Client: The target is an OmpR/PhoB-type domain-containing protein from Sphingomonas: MMFTAVAVPVPPSLYPVQPARPIERSFAFGPFVLKPGRQLLLNQGVPARIGGRAFDLLTALVERPGEIVSKRELLARAWPETFVGEGNLKVNIASLRRVLDEAVEAPRYIATVTGRGYRFIADVRC

The starting antibody Fv, with heavy (HC) and light (LC) chains each numbered sequentially, is: VH: QVQLVQSGAEVKKPGASVKVSCKAFGYDFTDHYMHWVRQAPGQGLEWVGWIDPEFGFTRYAQKFQGRVTMTRDTSISTAYMELSRLRSDDTAVYYCARLSVRLGSSFDSWGQGTMVTVSS VL: DIQMTQSPSSVSASVGDRVTIACQASQYIKDDLNWYQQRPGKAPQLLIYKASNLHSGVPSRFSGSGSGTDFTLTINSLQPEDFATYYCQQSEKGVYTFGGGTKLEIK

Here is the predicted structure of the unmutated complex.
């Protein structure tokens, strides 16, 4: 009834049920637990200092583990109301890498896919 | 509303093990880490460790590493702490305490405590 | 390891007095410092979180201040029910440390 996907019961129809409340999920990878619904990233049980844009980028990547997420898609996800350049994306990915304590040349969590975007490469439990 | 109810007092001999339970009421058990804190008679509070009830991750104070095991059963909203190879200086009241990240990583709810006495 | 030093270890005071209890961290912890009250024979209770925020239901005569390494708990008009032991606590890097406690005795 509640998921849209819905459906929203009555026969599976593509109609407006109230916007389904997202299933609140937590994601675990390495020493981290990400709780998107609470805007919270824990590192070994302690809230990590992470900026809002970097948080949104992390969430977008972790929701699609192993998939390439394009630069355009990441920009739209983290900056939905404004136009920003790829430099802002790069700065925020670098900030995110510092929070995750990884080096760009030896990634444990975020791989750059040159010319395409970024991919989350750690195992994710949900 | 929020309530943590612990198992009853235990008397043990040196070398034995003890397992203390903590049943949670009034909130979603998996939303908060559960901590264990002990207090020897006349002494201060000493942190033992925590468990993430959602994923089962644990962390223990170095002093207890190798002797303590924390587990949980989410189907009955209950956390457990087992301490092995007991010795007389393990005599203490053992508390479970709920962590609130929103309230500054503080312990906003505590169990009533479980007295564990280790004597020959 | 971050160590928390409380002072004094005990204090005697009269009803109506102002009492200040200090807590010092061995390393910078910003404002991630919490205070608890423990009455005799009872579990501890949260008083103040994140250095200066009163927990729900805590009387306004309690206040907390400080940041970095030096923190204080103040009781501005001591009442008989404030007889208790007070603890500070920090949570740096997922390890939780309490101060040694301050026992407040009412004359």
């Amino acid at each position: 009834m509640m998921f849209t996907a819905v459906a929203v019961p009555v026969p599976p129809s593509l109609y407006p049920v109230q916007p389904a409340r997202p299933i609140e999920r937590s994601f675990a990878f390495g020493p981290f637990v990400l709780k998107p619904g609470r805007q919270l990233l824990l590192n070994q049980g302690v809230p990590a200092r992470i900026g809002g844009r970097a948080f949104d980028l992390l969430t977008a990547l972790v929701e699609r583990p192993g998939e390439i997420v394009s630069k355009r898609e990441l920009l739209a996800r983290a900056w939905p109301e404004t136009f920003v350049g790829e430099g802002n994306l790069k700065v925020n990915i670098a900030s995110l890498r510092r929070v995750l304590d990884e080096a760009v040349e030896a990634p444990r969590y975020i791989a750059t896919v040159t010319g395409r975007g970024y991919r989350f490469i750690a195992d994710v439990r949900c | 509303q929020v309530q943590l109810v612990q198992s009853g007092a235990e008397v043990k001999k040196p070398g034995a093990s003890v397992k203390v339970s903590c049943k949670a009421f009034g909130y979603d058990f998996t939303d908060h880490y559960m901590h264990w804190v002990r207090q020897a008679p006349g002494q201060g509070l000493e942190w033992v460790g925590w468990i993430d009830p959602e994923f089962g991750f644990t962390r223990y104070a170095q002093k207890f590493q190798g002797r303590v095991t924390m587990t949980r059963d989410t189907s009955i909203s209950t956390a457990y702490m087992e301490l092995s190879r007991l010795r007389s200086d393990d005599t203490a009241v053992y508390y479970c305490a709920r962590l609130s990240v929103r309230l500054g990583s503080s312990f906003d709810s505590w169990g009533q405590g479980t007295m564990v006495t280790v004597s020959s | 390891d971050i160590q928390m030093t409380q002072s004094p270890s005990s204090v005697s005071a009269s009803v109506g007095d102002r009492v200040t209890i200090a807590c010092q961290a061995s390393q910078y912890i910003k404002d991630d410092l919490n205070w608890y009250q423990q009455r005799p024979g009872k579990a501890p209770q949260l008083l103040i979180y994140k250095a200066s925020n009163l927990h729900s239901g805590v009387p306004s005569r309690f206040s907390g201040s400080g940041s970095g390494t030096d923190f204080t708990l103040t009781i501005n008009s001591l009442q008989p029910e404030d007889f208790a032991t007070y603890y500070c606590q920090q949570s740096e890097k997922g390890v939780y440390t309490f101060g040694g406690g301050t026992k407040l005795e009412i004359k």

Consultant: All structures and binding effects here are computed predictions, not experimental findings.

Client: What happens with HC Val101 to Tyr and HC Ser105 to Tyr?

Consultant: A large predicted loss. In CDR-H3, Val101 rests against the target's Leu40 and Pro47, and Ser105 grazes Pro47. The variant has no reliable docking position; two bulky rings may crowd this patch.

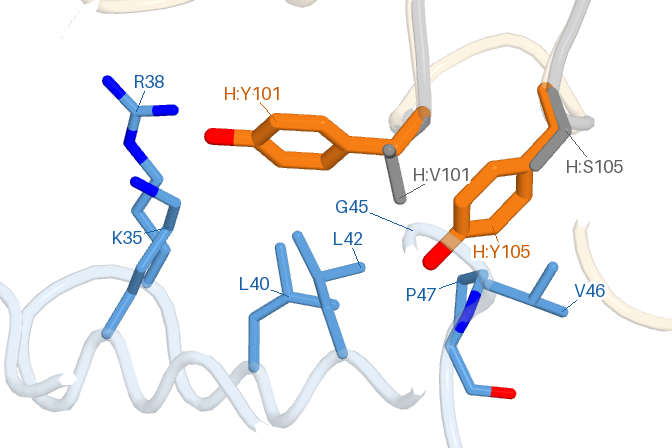
HC Val101 to Tyr and Ser105 to Tyr, overlaid on the earlier pose near Leu40 and Pro47, with old side chains gray, new ones orange and target residues blue. The close-ups each come from a single predicted structure, whose polar contacts are dashed; the discussion ignores those that don't recur across predictions.

Client: And HC Phe57 to Leu with LC Ser91 to Gln?

Consultant: This is predicted to bind better and becomes the running best. In CDR-L3, Gln91 packs against target Val46, which serine hardly reaches. In CDR-H2, Leu57 loosens the ring's contacts with target Ala28, Val33 and Arg125. Elsewhere, HC Arg59 adds packing against target Gln44, and LC Asp32 forms a salt bridge with target Arg49. The additions may outweigh the loosening.

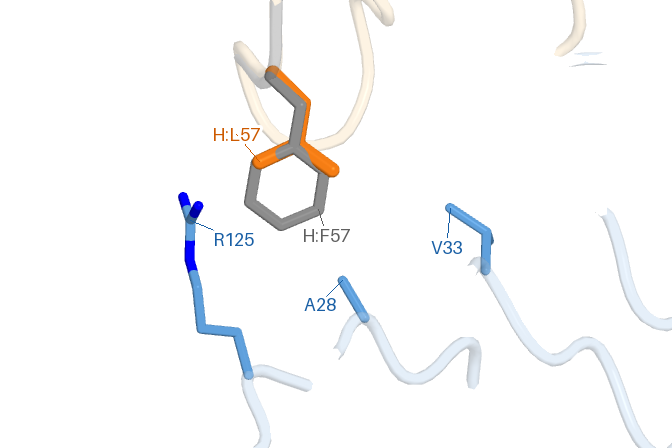
HC Phe57 to Leu, shown in the new pose beside target Ala28, Val33 and Arg125.

Client: What about HC Arg59 to Leu and HC Ser105 to Leu?

Consultant: A predicted gain, so both carry forward. Leu59 in CDR-H2 gives up arginine's hydrogen bond and packing with target Gln44. Leu105 trades a hydrogen bond to the target's Gly45 backbone for packing against Val46, a plausible nonpolar match. LC Lys93 gains a backbone hydrogen bond with Gln44, while the Arg49 salt bridge disappears. Neither change can take sole credit.

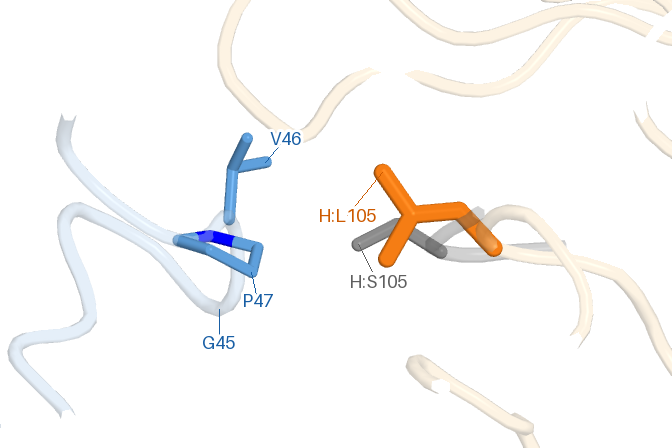
HC Ser105 to Leu beside target Gly45, Val46 and Pro47.

Client: HC Tyr33 to Asn with LC Lys93 to Gly?

Consultant: The calculation strongly disfavors it and gives no dependable complex. Tyr33 in CDR-H1 lies against target Leu42 and Gly45, which asparagine probably cannot cover. Glycine may also loosen the CDR-L3 backbone where it bonds to Gln44.

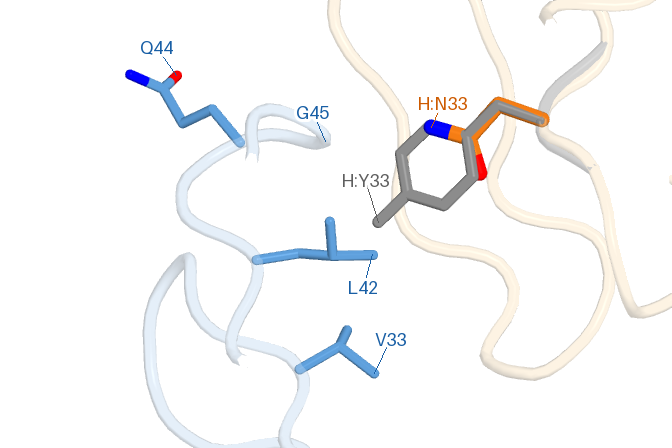
HC Tyr33 to Asn, overlaid near target Leu42 and Gly45.

Client: How do HC Asp52 to Glu and HC Leu59 to Glu fare?

Consultant: They are predicted to bind far worse. The original CDR-H2 residues only brush target Val33 and Gln44, respectively, and the new placement is uncertain, so contacts do not explain the loss.

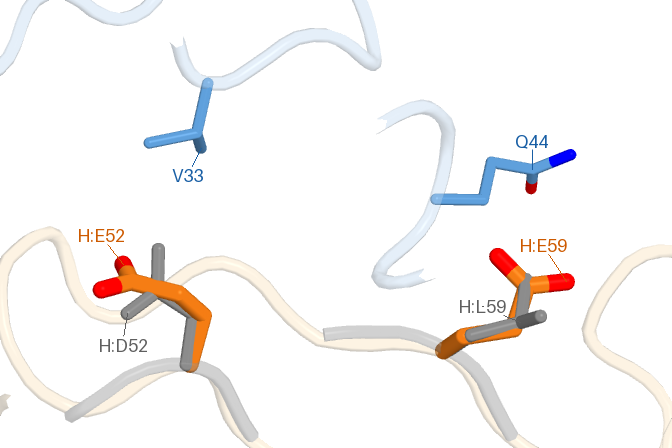
HC Asp52 to Glu and Leu59 to Glu, overlaid near target Val33 and Gln44.

Client: And HC Phe55 to Tyr with HC Leu105 to Trp?

Consultant: A much poorer predicted binder, with no trustworthy geometry. Phe55 in CDR-H2 nestles among target Ser26, Phe27, Ala28, Val33, Arg125 and Cys126, with a backbone hydrogen bond to Arg125. An added hydroxyl may not fit there, or tryptophan may be too large against Val46.

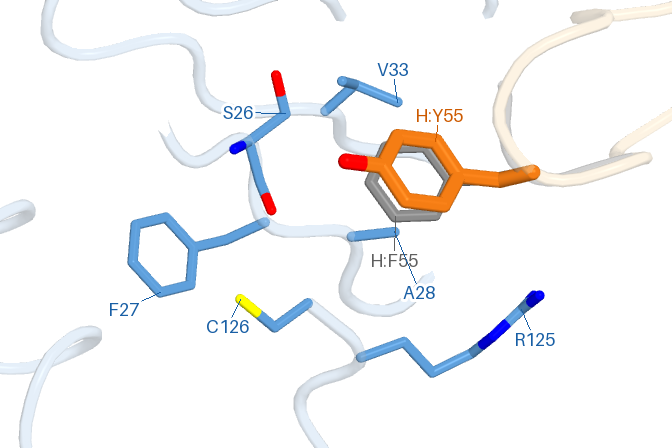
HC Phe55 to Tyr, overlaid near target Phe27, Val33 and Arg125.

Client: What of HC Asp52 to Met and HC Ser106 to Gly?

Consultant: The pair is predicted to be strongly deleterious. Asp52 only skims target Val33, Ser106 in CDR-H3 has no steady contact, and the variant cannot be placed reliably. Contacts offer no explanation, though these residues might support loop shape.

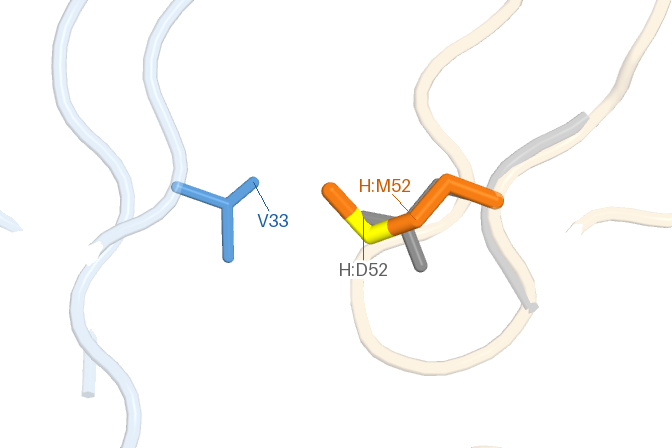
HC Asp52 to Met, overlaid near target Val33.

Client: HC Leu57 to Ile with HC Leu59 to Arg?

Consultant: The predicted loss is large, and the binding mode unresolved. Leu57 lightly touches target Gly30, Val33 and Arg125, as Leu59 does Gln44. Such faint contacts explain little, especially since earlier designs accommodate Arg59.

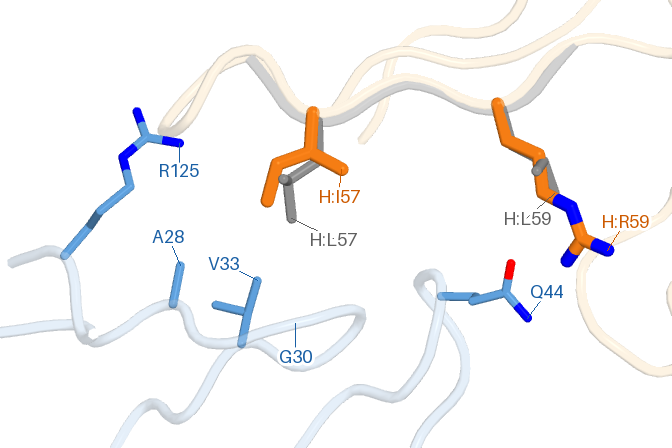
HC Leu57 to Ile and Leu59 to Arg, overlaid near target Val33, Gln44 and Arg125.

Client: What comes of HC Tyr33 to Thr and HC Glu54 to His?

Consultant: Predicted binding is far worse. Thr33 loses the ring's hold on Leu42 and Gly45. Glu54 in CDR-H2 has a hydrogen bond to target Ser26 and a salt bridge with Lys35; histidine, lacking the negative charge, merely grazes Ser26 and Cys126. HC Trp50 gains packing against Gly45, but HC Leu105 leaves Val46 and LC Lys93 loses its Gln44 bond.

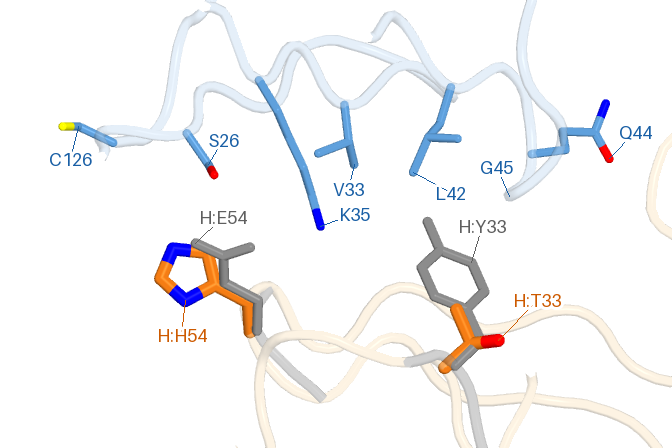
HC Tyr33 to Thr and Glu54 to His near target Ser26, Lys35 and Leu42.

Client: And HC Leu59 to Arg with LC Lys93 to Asn?

Consultant: Strongly disfavored by the calculation. Both original residues meet target Gln44, Leu59 faintly and Lys93 through a backbone hydrogen bond. Without a credible model of the new complex, the cause stays open.

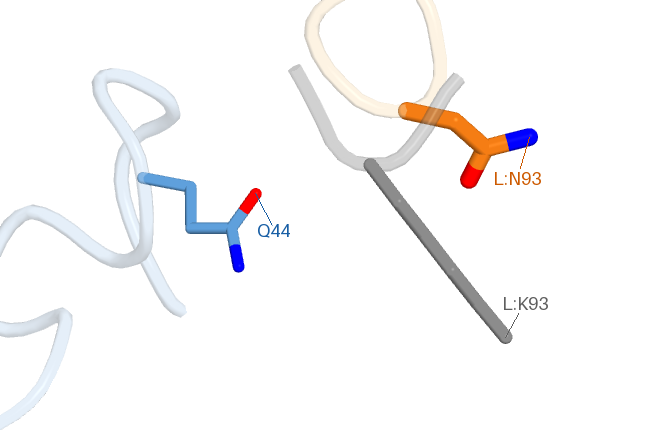
LC Lys93 to Asn beside target Gln44.

Client: How about HC Leu105 to Ile and LC Gly94 to Tyr?

Consultant: That gives a large predicted loss. Gly94 in CDR-L3 just reaches target Gln44 and Val46, whereas tyrosine packs against both and Asn43, also hydrogen bonding to Asn43. However, Ile105 contacts Pro47 instead of Val46, and LC Lys93 loses its Gln44 bond. The added contacts apparently fail to repay those displaced.

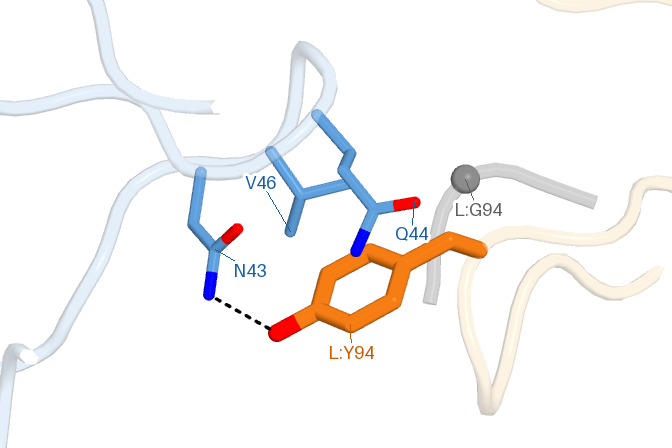
LC Gly94 to Tyr beside target Asn43, Gln44 and Val46.

Client: HC Tyr33 to Ser with HC Phe55 to Asp?

Consultant: This variant is a far poorer predicted binder and has no settled placement. It removes the rings covering target Leu42 and the Val33 patch, and burying a charged aspartate there is probably costly.

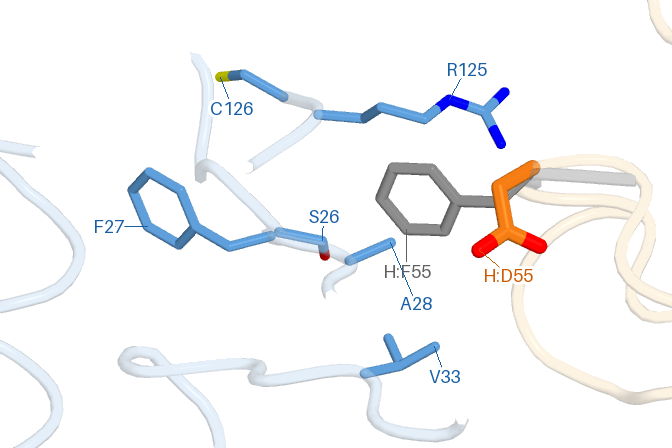
HC Phe55 to Asp, overlaid near target Ala28, Val33 and Arg125.

Client: What about HC Asp31 to Glu and LC Gly94 to Thr?

Consultant: They are predicted to be highly deleterious. In the running best, Asp31 in CDR-H1 forms a salt bridge with target Arg38. A longer acid might misalign it, or threonine might crowd Gln44 and Val46, but the new contacts are too uncertain to tell.

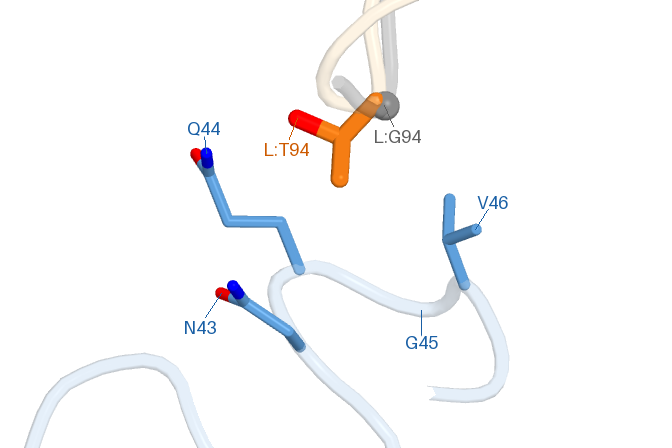
LC Gly94 to Thr, overlaid near target Gln44 and Val46.

Client: And HC Val101 to Ile with HC Arg102 to Asp?

Consultant: The calculation favors this pair, making it the running best. Val101 by now packs only against target Pro47; isoleucine, one carbon larger, reaches Leu42 too. Neither residue at 102 in CDR-H3 contacts the target steadily. Fuller nonpolar packing is a plausible cause, although the charge reversal may contribute.

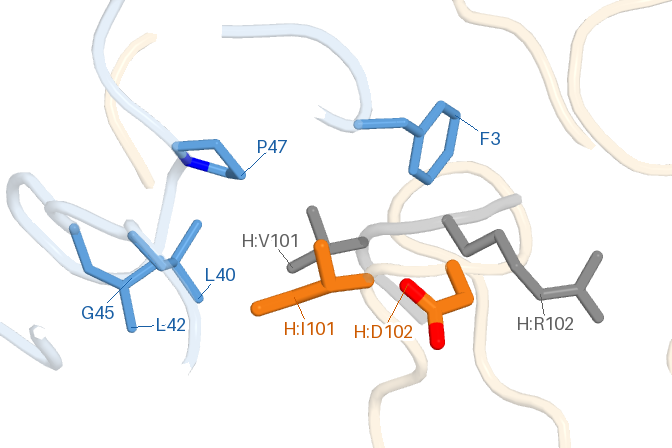
HC Val101 to Ile and Arg102 to Asp, with target Leu40, Leu42 and Pro47.

Client: What follows from HC Phe55 to Leu and HC Asp102 to Ile?

Consultant: A large predicted loss. Leu55 retains none of the ring's steady contacts, and position 102 still makes none. The binder shifts, and HC Ile101 loses Leu42, suggesting that the ring anchors the interface.

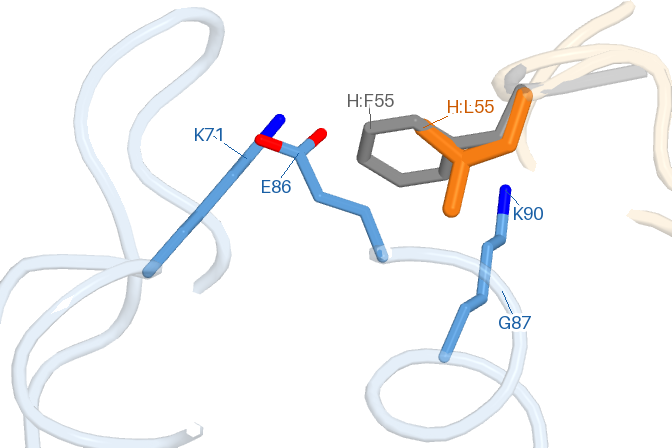
HC Phe55 to Leu, shown in the new pose with target Lys71, Glu86, Gly87 and Lys90.

Client: HC Tyr33 to Phe with HC Leu59 to Arg?

Consultant: It is predicted to bind much worse. Phe33 keeps the Leu42 and Gly45 contacts, and Arg59, like leucine, only brushes Gln44. HC Trp50 gains Gly45, but HC Ile101 loses Pro47, and both HC Leu105 and LC Gln91 lose Val46. The damage appears indirect and cannot be assigned to either change.

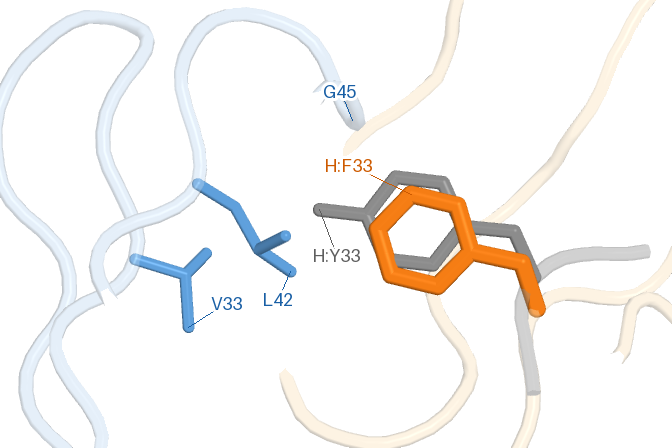
HC Tyr33 to Phe beside target Val33, Leu42 and Gly45.

Client: And HC Tyr33 to Thr with LC Lys93 to Leu?

Consultant: A poorer predicted binder. Leu93 preserves the backbone hydrogen bond with Gln44, which needs no lysine side chain. Thr33 loses Leu42 and Gly45, making the missing ring the likelier cause.

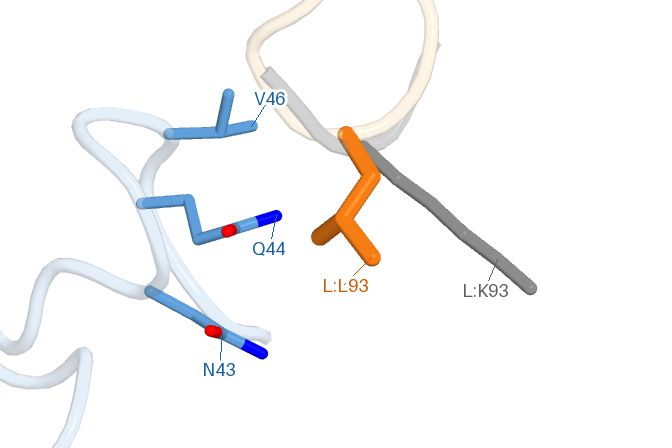
LC Lys93 to Leu beside target Asn43, Gln44 and Val46.

Client: Which design is best overall?

Consultant: The one combining HC Phe57 to Leu, Arg59 to Leu, Val101 to Ile, Arg102 to Asp and Ser105 to Leu with LC Ser91 to Gln. It has a confidently modelled interface and is predicted to bind far better than the start: VH: QVQLVQSGAEVKKPGASVKVSCKAFGYDFTDHYMHWVRQAPGQGLEWVGWIDPEFGLTLYAQKFQGRVTMTRDTSISTAYMELSRLRSDDTAVYYCARLSIDLGLSFDSWGQGTMVTVSS VL: DIQMTQSPSSVSASVGDRVTIACQASQYIKDDLNWYQQRPGKAPQLLIYKASNLHSGVPSRFSGSGSGTDFTLTINSLQPEDFATYYCQQQEKGVYTFGGGTKLEIK

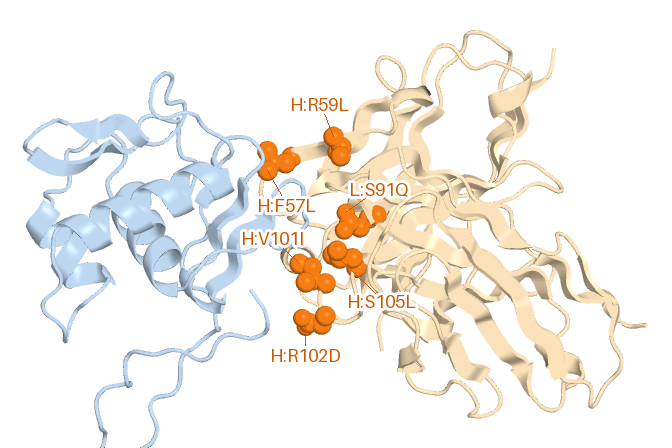
The final complex, with the target pale blue, the binder pale orange and side chains differing from the start as orange spheres.

Client: What does this target want from a binder?

Consultant: The predictions favor two aromatic anchors: HC Phe55 in the target patch around Val33 and Arg125, and HC Tyr33 over Leu42 and Gly45. They favor medium-sized aliphatic side chains, HC Ile101 and Leu105, across target Leu42, Val46 and Pro47, with LC Gln91 also against Val46. Acidic HC Glu54 pairs with target Lys35 and Ser26, while HC Trp50 and the backbone bond from LC Lys93 hold Gln44.

The calculation disfavors variants that replace either anchor, put aromatics at HC 101 or 105, enlarge LC Gly94, alter HC Asp52, or give HC Leu59 a charged replacement. Because changes come in pairs, each single-position preference remains an inference.